# Nanobody replacements against a Bacteroidota HPt domain-containing protein

Target, an HPt domain-containing protein from Bacteroidota: MTKSFMEEEIMFNTALLEELGDNHSLLIIMNFFLTSTPKDLKELQEFVAQKNYHEIYKKAHKLKGAVAMLKAHKMVEVLLLLESAAEIDQNMTMVESLVGIFNKMYQVLERQMLEAMAVLKSDLEQNAQKN

Starting nanobody: QVQLQESGGGLVQPGGSLRLSCAASGRISNVLAASWFRQAPGKEREFVAVAVKLFDKTFYADSVQGRFTVSRDDAKNTVYLQMNSLKPEDTAVYYCAIGQSINGVRLERYWGQGTQVTVSA

Structure prediction before any mutation:
Amino acid sequence: MTKSFMEEEIMFNTALLEELGDNHSLLIIMNFFLTSTPKDLKELQEFVAQKNYHEIYKKAHKLKGAVAMLKAHKMVEVLLLLESAAEIDQNMTMVESLVGIFNKMYQVLERQMLEAMAVLKSDLEQNAQKN
Amino acid sequence: QVQLQESGGGLVQPGGSLRLSCAASGRISNVLAASWFRQAPGKEREFVAVAVKLFDKTFYADSVQGRFTVSRDDAKNTVYLQMNSLKPEDTAVYYCAIGQSINGVRLERYWGQGTQVTVSA
């Protein structure tokens, strides 16, 4: 049985963070991102339920900085649109749609990052055995 | 620099239709959204409709939902607003706007000069 067709694109790039010099530091940063971002997304959903455009803008701005460091360009574009929808368009249907799209993108990013972290952990274990 | 030119405004009776066009010229890249706003005399500018490129989605103000349709022709760098079942309260200057991503850091909004729509018996 053959699986169909569409392979998922890699949503992030750790090249900027890898300039920090070692896999241990990179794992710490990636883990911090993965533990803090679900909390931000939960708060964002609460602000959307409250129709609080100001807090939606602030949370979108914070998330944009985090995903930009990972070079997740499509996710940055969604957050740019979300900032504008909250600040200028002030249309809750547009906000709700953009938040939904971002959540789906985050689920893909999270899985890909966990897979990348597993490789980094394996490399650290191999290096520790050589010492 | 992006420049925007609206056309297609005019005088129309209630229940009538108009089609607005907005042609963009200049260096056009990384456009994430194309939208329409309107401003009636003595009122604040208000959102009317937006076409989001990345997801091929459109959104409308409640007051125009079901009557207005926004669309894009990327080959011509043109945005349209089809306005049907026009009402006197639709009377306003209609502005086209595009949102361009600047280095992934911000969305810069460029505005046209506006075109007058008057709905009067």

The site is mostly helical, with a hydrophobic patch (target L80, L81, M94 and I101) bordered by polar and charged residues. The binder's CDR1 residue L32 rests against target E77, L80 and L81, while CDR2 covers L81, T93, M94, S97 and I101. CDR3 reaches target K64, S84, I88 and D89, and framework residues meet I88, D89 and N91.

All structures and binding outcomes here come from computation, not measurement. Residues are numbered sequentially along each chain, with no antibody numbering scheme. Every replacement is in the binder, and each trial is compared with the baseline, the best design so far.

## Trial 1: L32F/F55L/R109K

L32F/F55L/R109K greatly reduces predicted binding. In the baseline, binder L32 lies against target E77, L80 and L81, and F55 against I101. Binder R109 hydrogen-bonds to target S84, touches I88 and forms a salt bridge with D89. The variant cannot be placed reliably, so its contacts are unknown. The starting design stays.

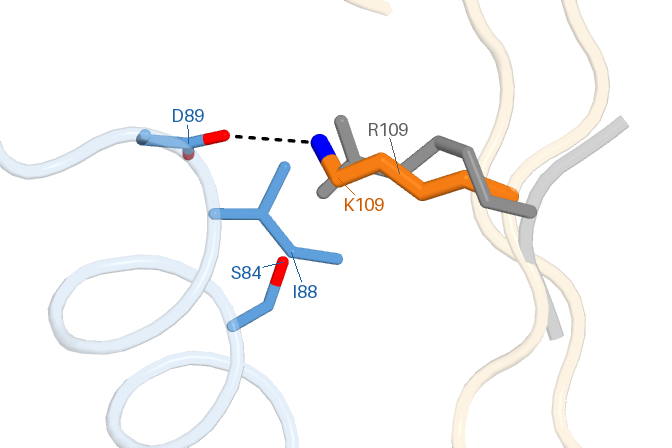
R109K beside target S84, I88 and D89, with the old side chain gray, the new one orange and target residues blue. Here and below, any dashes link polar atoms that lie close in one sampled model; the text follows the consensus of the predictions, so the two can differ.

## Trial 2: L32F/F59S

With L32F/F59S, the nanobody is predicted to bind far more weakly, again without a trustworthy docked structure. Serine is too small to cover target T93, M94 and S97 as binder F59 does, and a ring at 32 may crowd the target helix. Neither is kept.

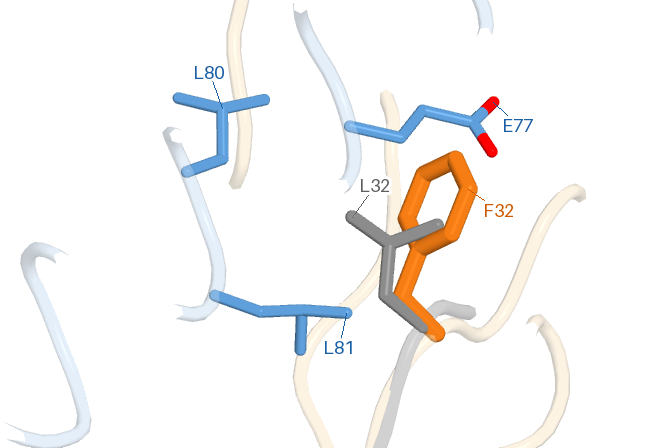
L32F laid onto the earlier design's pose, near target E77, L80 and L81.

## Trial 3: L32F/F59R/V105L

Predicted binding falls sharply with L32F/F59R/V105L. Arginine brings a charge to the position facing target M94, and leucine enlarges the CDR3 residue whose backbone bonds to target K64. No dependable pose emerges to separate these effects from that of L32F, and the baseline stands.

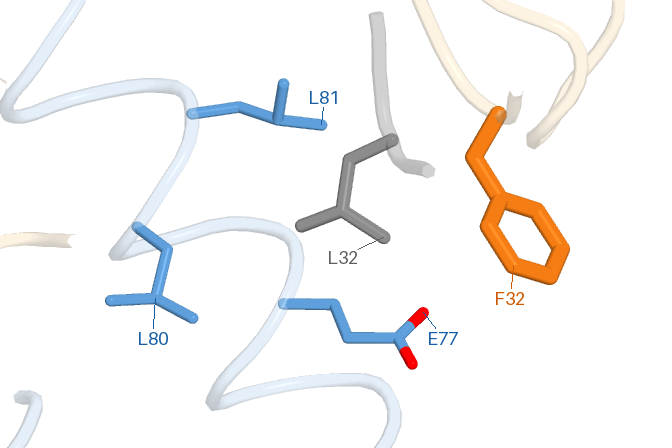
L32F superimposed on the earlier design's pose, with target E77, L80 and L81.

## Trial 4: V105T/L107M

V105T/L107M improves predicted binding. In CDR3, T105 keeps the hydrogen bond to target K64, which uses the binder's backbone. L107 only grazes target L80, L81 and S84, and M107 likewise grazes L80 and S84. These small differences do not explain the gain. Both replacements enter the baseline.

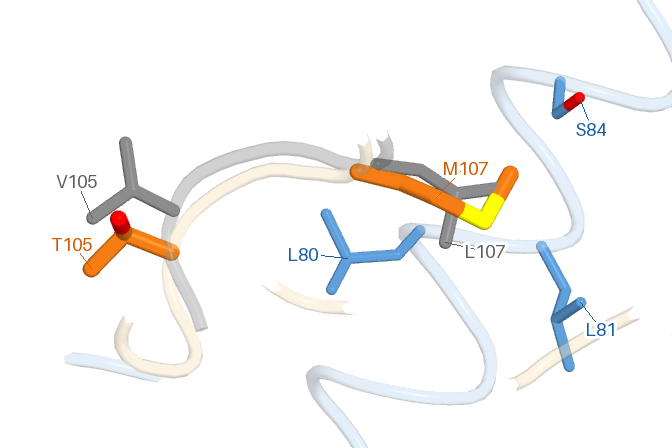
V105T and L107M with target L80, L81 and S84.

## Trial 5: L54T/S101F

The L54T/S101F variant is predicted to bind much more weakly. Binder L54 only brushes target V78, whereas T54 meets F5 and hydrogen-bonds to E77. Binder F101 turns serine's faint contact with target L80 into a firm one, and T105 settles against K64. The added contacts do not account for the loss, and both replacements are dropped.

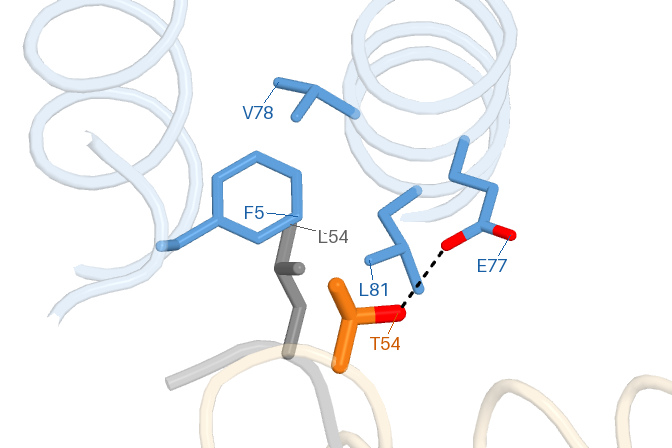
L54T among target F5, E77, V78 and L81.

## Trial 6: L32F/F55K/R109Y

Predicted binding is greatly reduced by L32F/F55K/R109Y, and the baseline is retained. Lysine puts a charge where binder F55 touches hydrophobic target F5 and I101, and tyrosine cannot reproduce R109's salt bridge to D89. Like every earlier L32F variant, this one has no reliable pose. That suggests position 32 lacks room for a ring, although L32F always comes with other replacements.

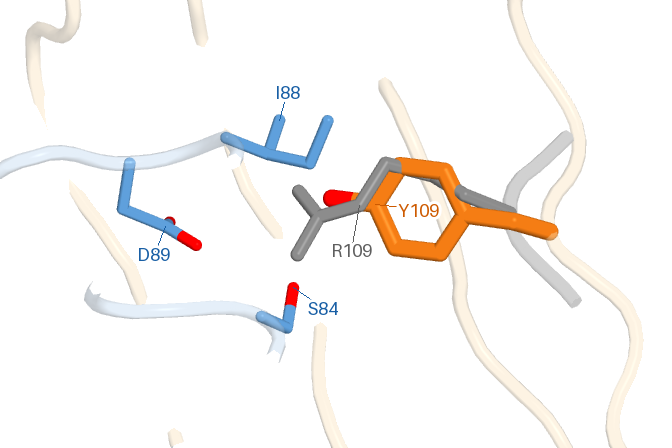
R109Y laid onto the earlier design's pose, beside target S84, I88 and D89.

## Trial 7: V52Y/F59M

V52Y/F59M reduces predicted binding. Binder Y52 keeps valine's contact with target L81 and adds L98, while M59 retains T93, M94 and S97. In the framework, F47 gains target M94 but loses D89, F37 leaves I88, and Y60 loses its backbone hydrogen bond to N91. The reshaped CDR2 may displace this edge of the interface. The pair is discarded.

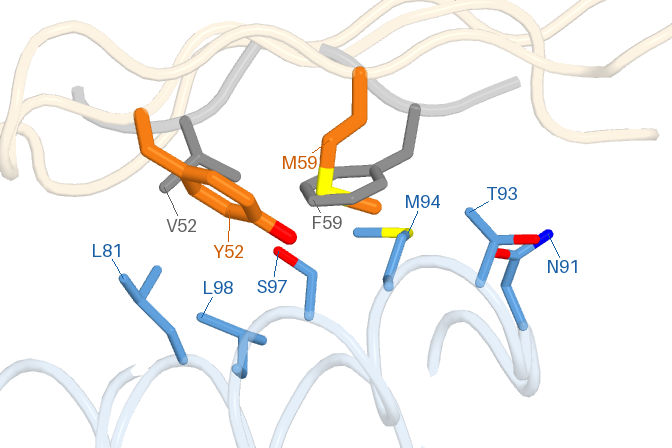
F59M and V52Y with target L81, N91, T93, M94, S97 and L98.

## Trial 8: V52L/L54I/R106T

With V52L/L54I/R106T, the nanobody is predicted to bind more tightly. Binder L52 spans target L81 and M94, where valine reached only L81. I54 extends leucine's light contact with target V78 to L81, I101 and M105, and T106 skims L80 as arginine did. Binder N30 also gains a hydrogen bond to target E77. Fuller aliphatic coverage of the hydrophobic patch may explain the gain, though no replacement is isolated. All three carry forward.

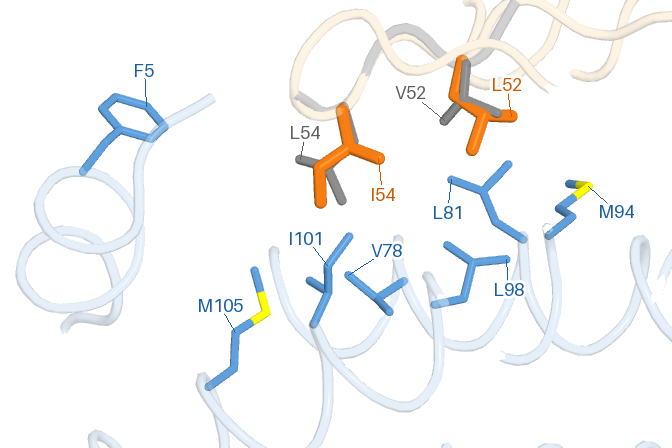
V52L and L54I with target F5, V78, L81, M94, L98, I101 and M105.

## Trial 9: F55M/F59L/T106F

Predicted binding is reduced with F55M/F59L/T106F. Binder M55 adds target M6 to the I101 contact, L59 keeps M94 and S97 but loses T93, and F106 still only skims L80. Binder K53 gains a salt bridge to target E77, and I54 settles against K74 and V78. However, binder N30 loses E77, F37 loses I88 and F47 loses D89. As in trial 7, replacing F59 accompanies a loosened framework edge, which the ring may help position. The baseline stays.

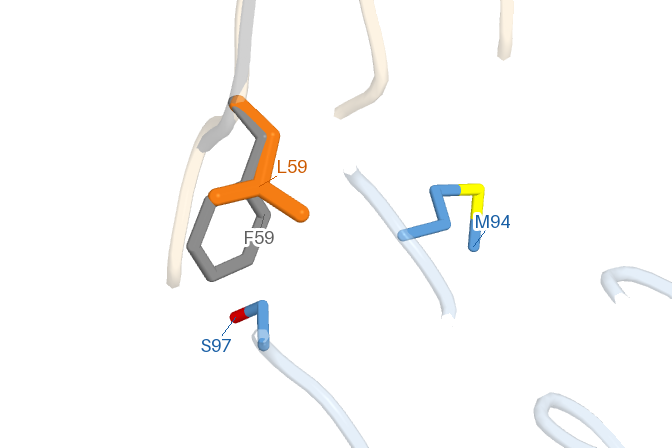
F59L near target M94 and S97, with the old binder laid onto the new pose.

## Trial 10: S101V/R109K

S101V/R109K is predicted to bind more weakly and is set aside. Binder V101 presses on target L80 more than serine does, and I54 and M107 gain hydrophobic contacts. K109 keeps target I88 and forms a salt bridge with D89, but lacks arginine's hydrogen bond to S84. Binder N30 also loses its bond to E77. These polar losses may outweigh the extra packing.

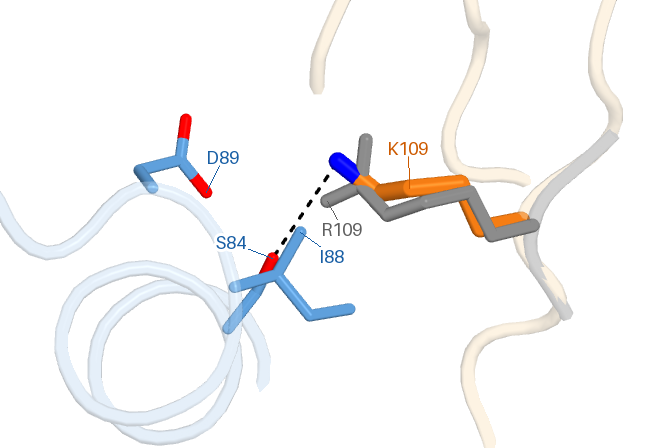
R109K with target S84, I88 and D89.

## Trial 11: S35E/F55Y

Predicted binding is improved by S35E/F55Y. Binder Y55 rests on target I101 just as phenylalanine did. In CDR1, S35 has no stable contact, while E35 sits near target D89, a pairing of like charges that would normally be unfavorable. The contacts leave the gain unexplained. Both replacements join the baseline.

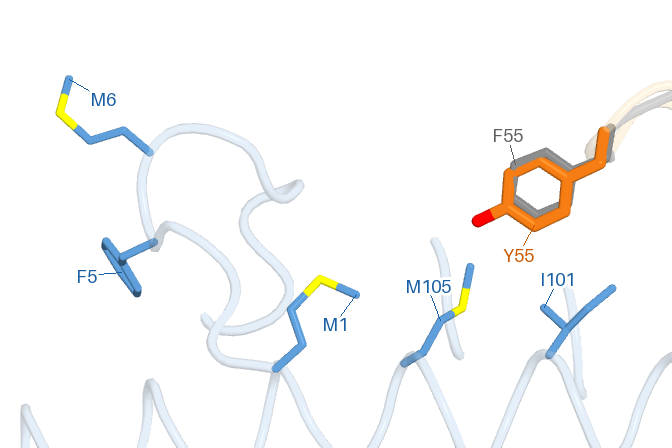
F55Y with target M1, F5, M6, I101 and M105.

## Trial 12: D56G/T105V

D56G/T105V leaves predicted binding essentially unchanged. Binder position 56 makes no lasting contact as either residue. V105 trades the backbone hydrogen bond to target K64 for glancing contacts with K64, A68, V76 and L80, so that bond appears dispensable here. Neither replacement is adopted.

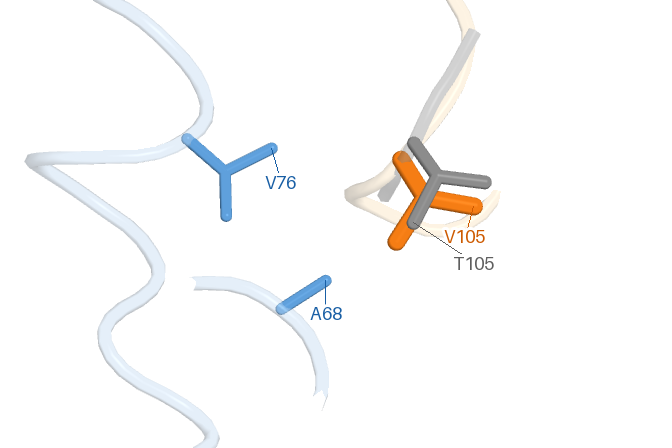
T105V near target A68 and V76.

## Trial 13: A33L/E35G

With A33L/E35G, predicted binding is about the same. Binder L33 sits firmly against target L81, which alanine only grazes, and G35 removes the like charge near D89. Both look helpful chemically, yet together they bring no clear gain, and the baseline remains.

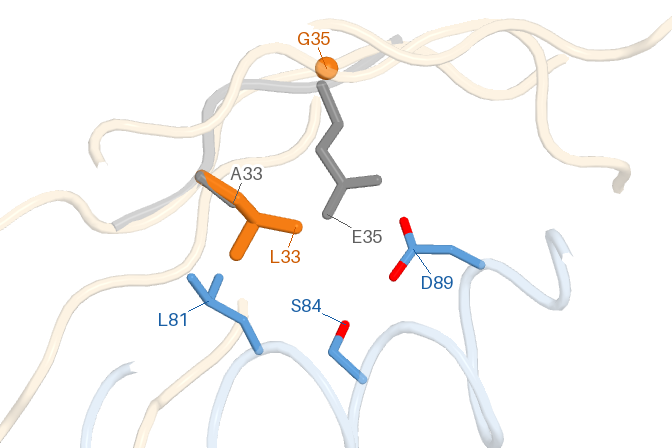
A33L and E35G with target L81, S84 and D89.

## Trial 14: T105V/T106G

Predicted binding barely moves with T105V/T106G. Binder V105 gives up the bond to target K64, and G106 stays in slight contact with L80. Binder L32 also loses target L80, and R109 loses I88. This stretch of CDR3 seems tolerant, but the pair is not carried forward.

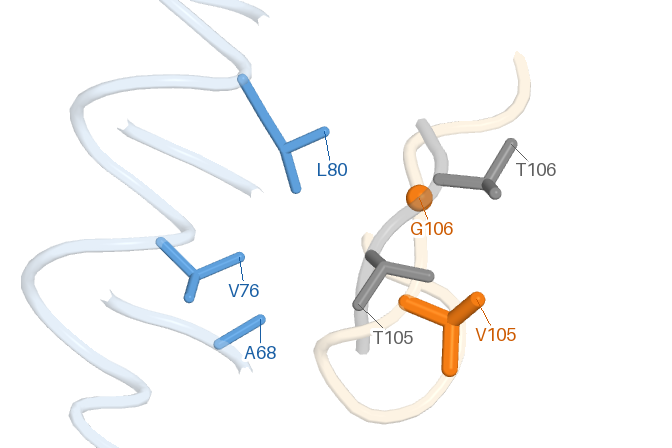
T105V and T106G with target A68, V76 and L80.

## Trial 15: E35M/Y55F/K57E

E35M/Y55F/K57E is predicted to bind far more weakly. Binder M35 brushes target D89 without the like charge, and F55 adds F5, M6 and M105 to I101. E57 largely loses lysine's contact with target I101. Binder F47 shifts from target D89 to M94, F37 loses I88, and L52 loses M94. K57E is a plausible cause, since it shortens the side chain and reverses its charge, but it is not isolated. None is kept.

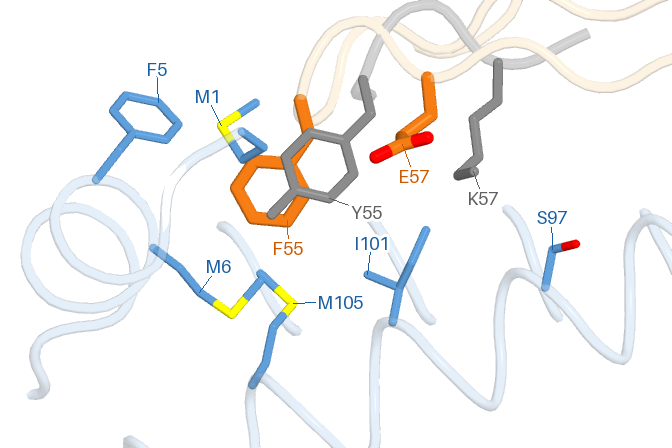
Y55F and K57E with target M1, F5, M6, S97, I101 and M105.

## The best design

The trial 11 design is the best overall, carrying S35E/V52L/L54I/F55Y/V105T/R106T/L107M. It is predicted to bind far more tightly than the start, and its interface is modelled with confidence.

Final sequence: QVQLQESGGGLVQPGGSLRLSCAASGRISNVLAAEWFRQAPGKEREFVAVALKIYDKTFYADSVQGRFTVSRDDAKNTVYLQMNSLKPEDTAVYYCAIGQSINGTTMERYWGQGTQVTVSA

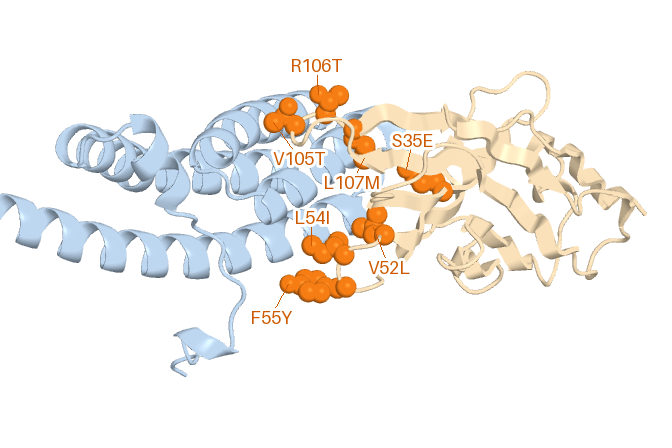
The final complex, with the target pale blue, the binder pale orange and side chains that differ from the start as orange spheres.

## What this target wants

The predictions favor moderate-sized hydrophobic side chains over the central patch: binder L32 on target L80 and L81, V50 on M94, L52 between L81 and M94, and M107 on L80, with I54 nearby. They favor a ring at binder 59 over target T93, M94 and S97, and Y55 with the long K57 against I101.

At the edges, the favored design pairs binder R109 with target S84, I88 and D89, and N30 with E77. It also holds framework F37, F47 and Y60 against target I88, D89 and N91. Binder positions 56, 105 and 106 appear more forgiving.

The predictions disfavor designs with phenylalanine at 32, glutamate at 57, a replacement for F59 or R109, or a larger hydrophobic residue at 101, though each was tried only in combination. Extra local contacts are a poor guide on their own, especially when the framework loses its hold on the target.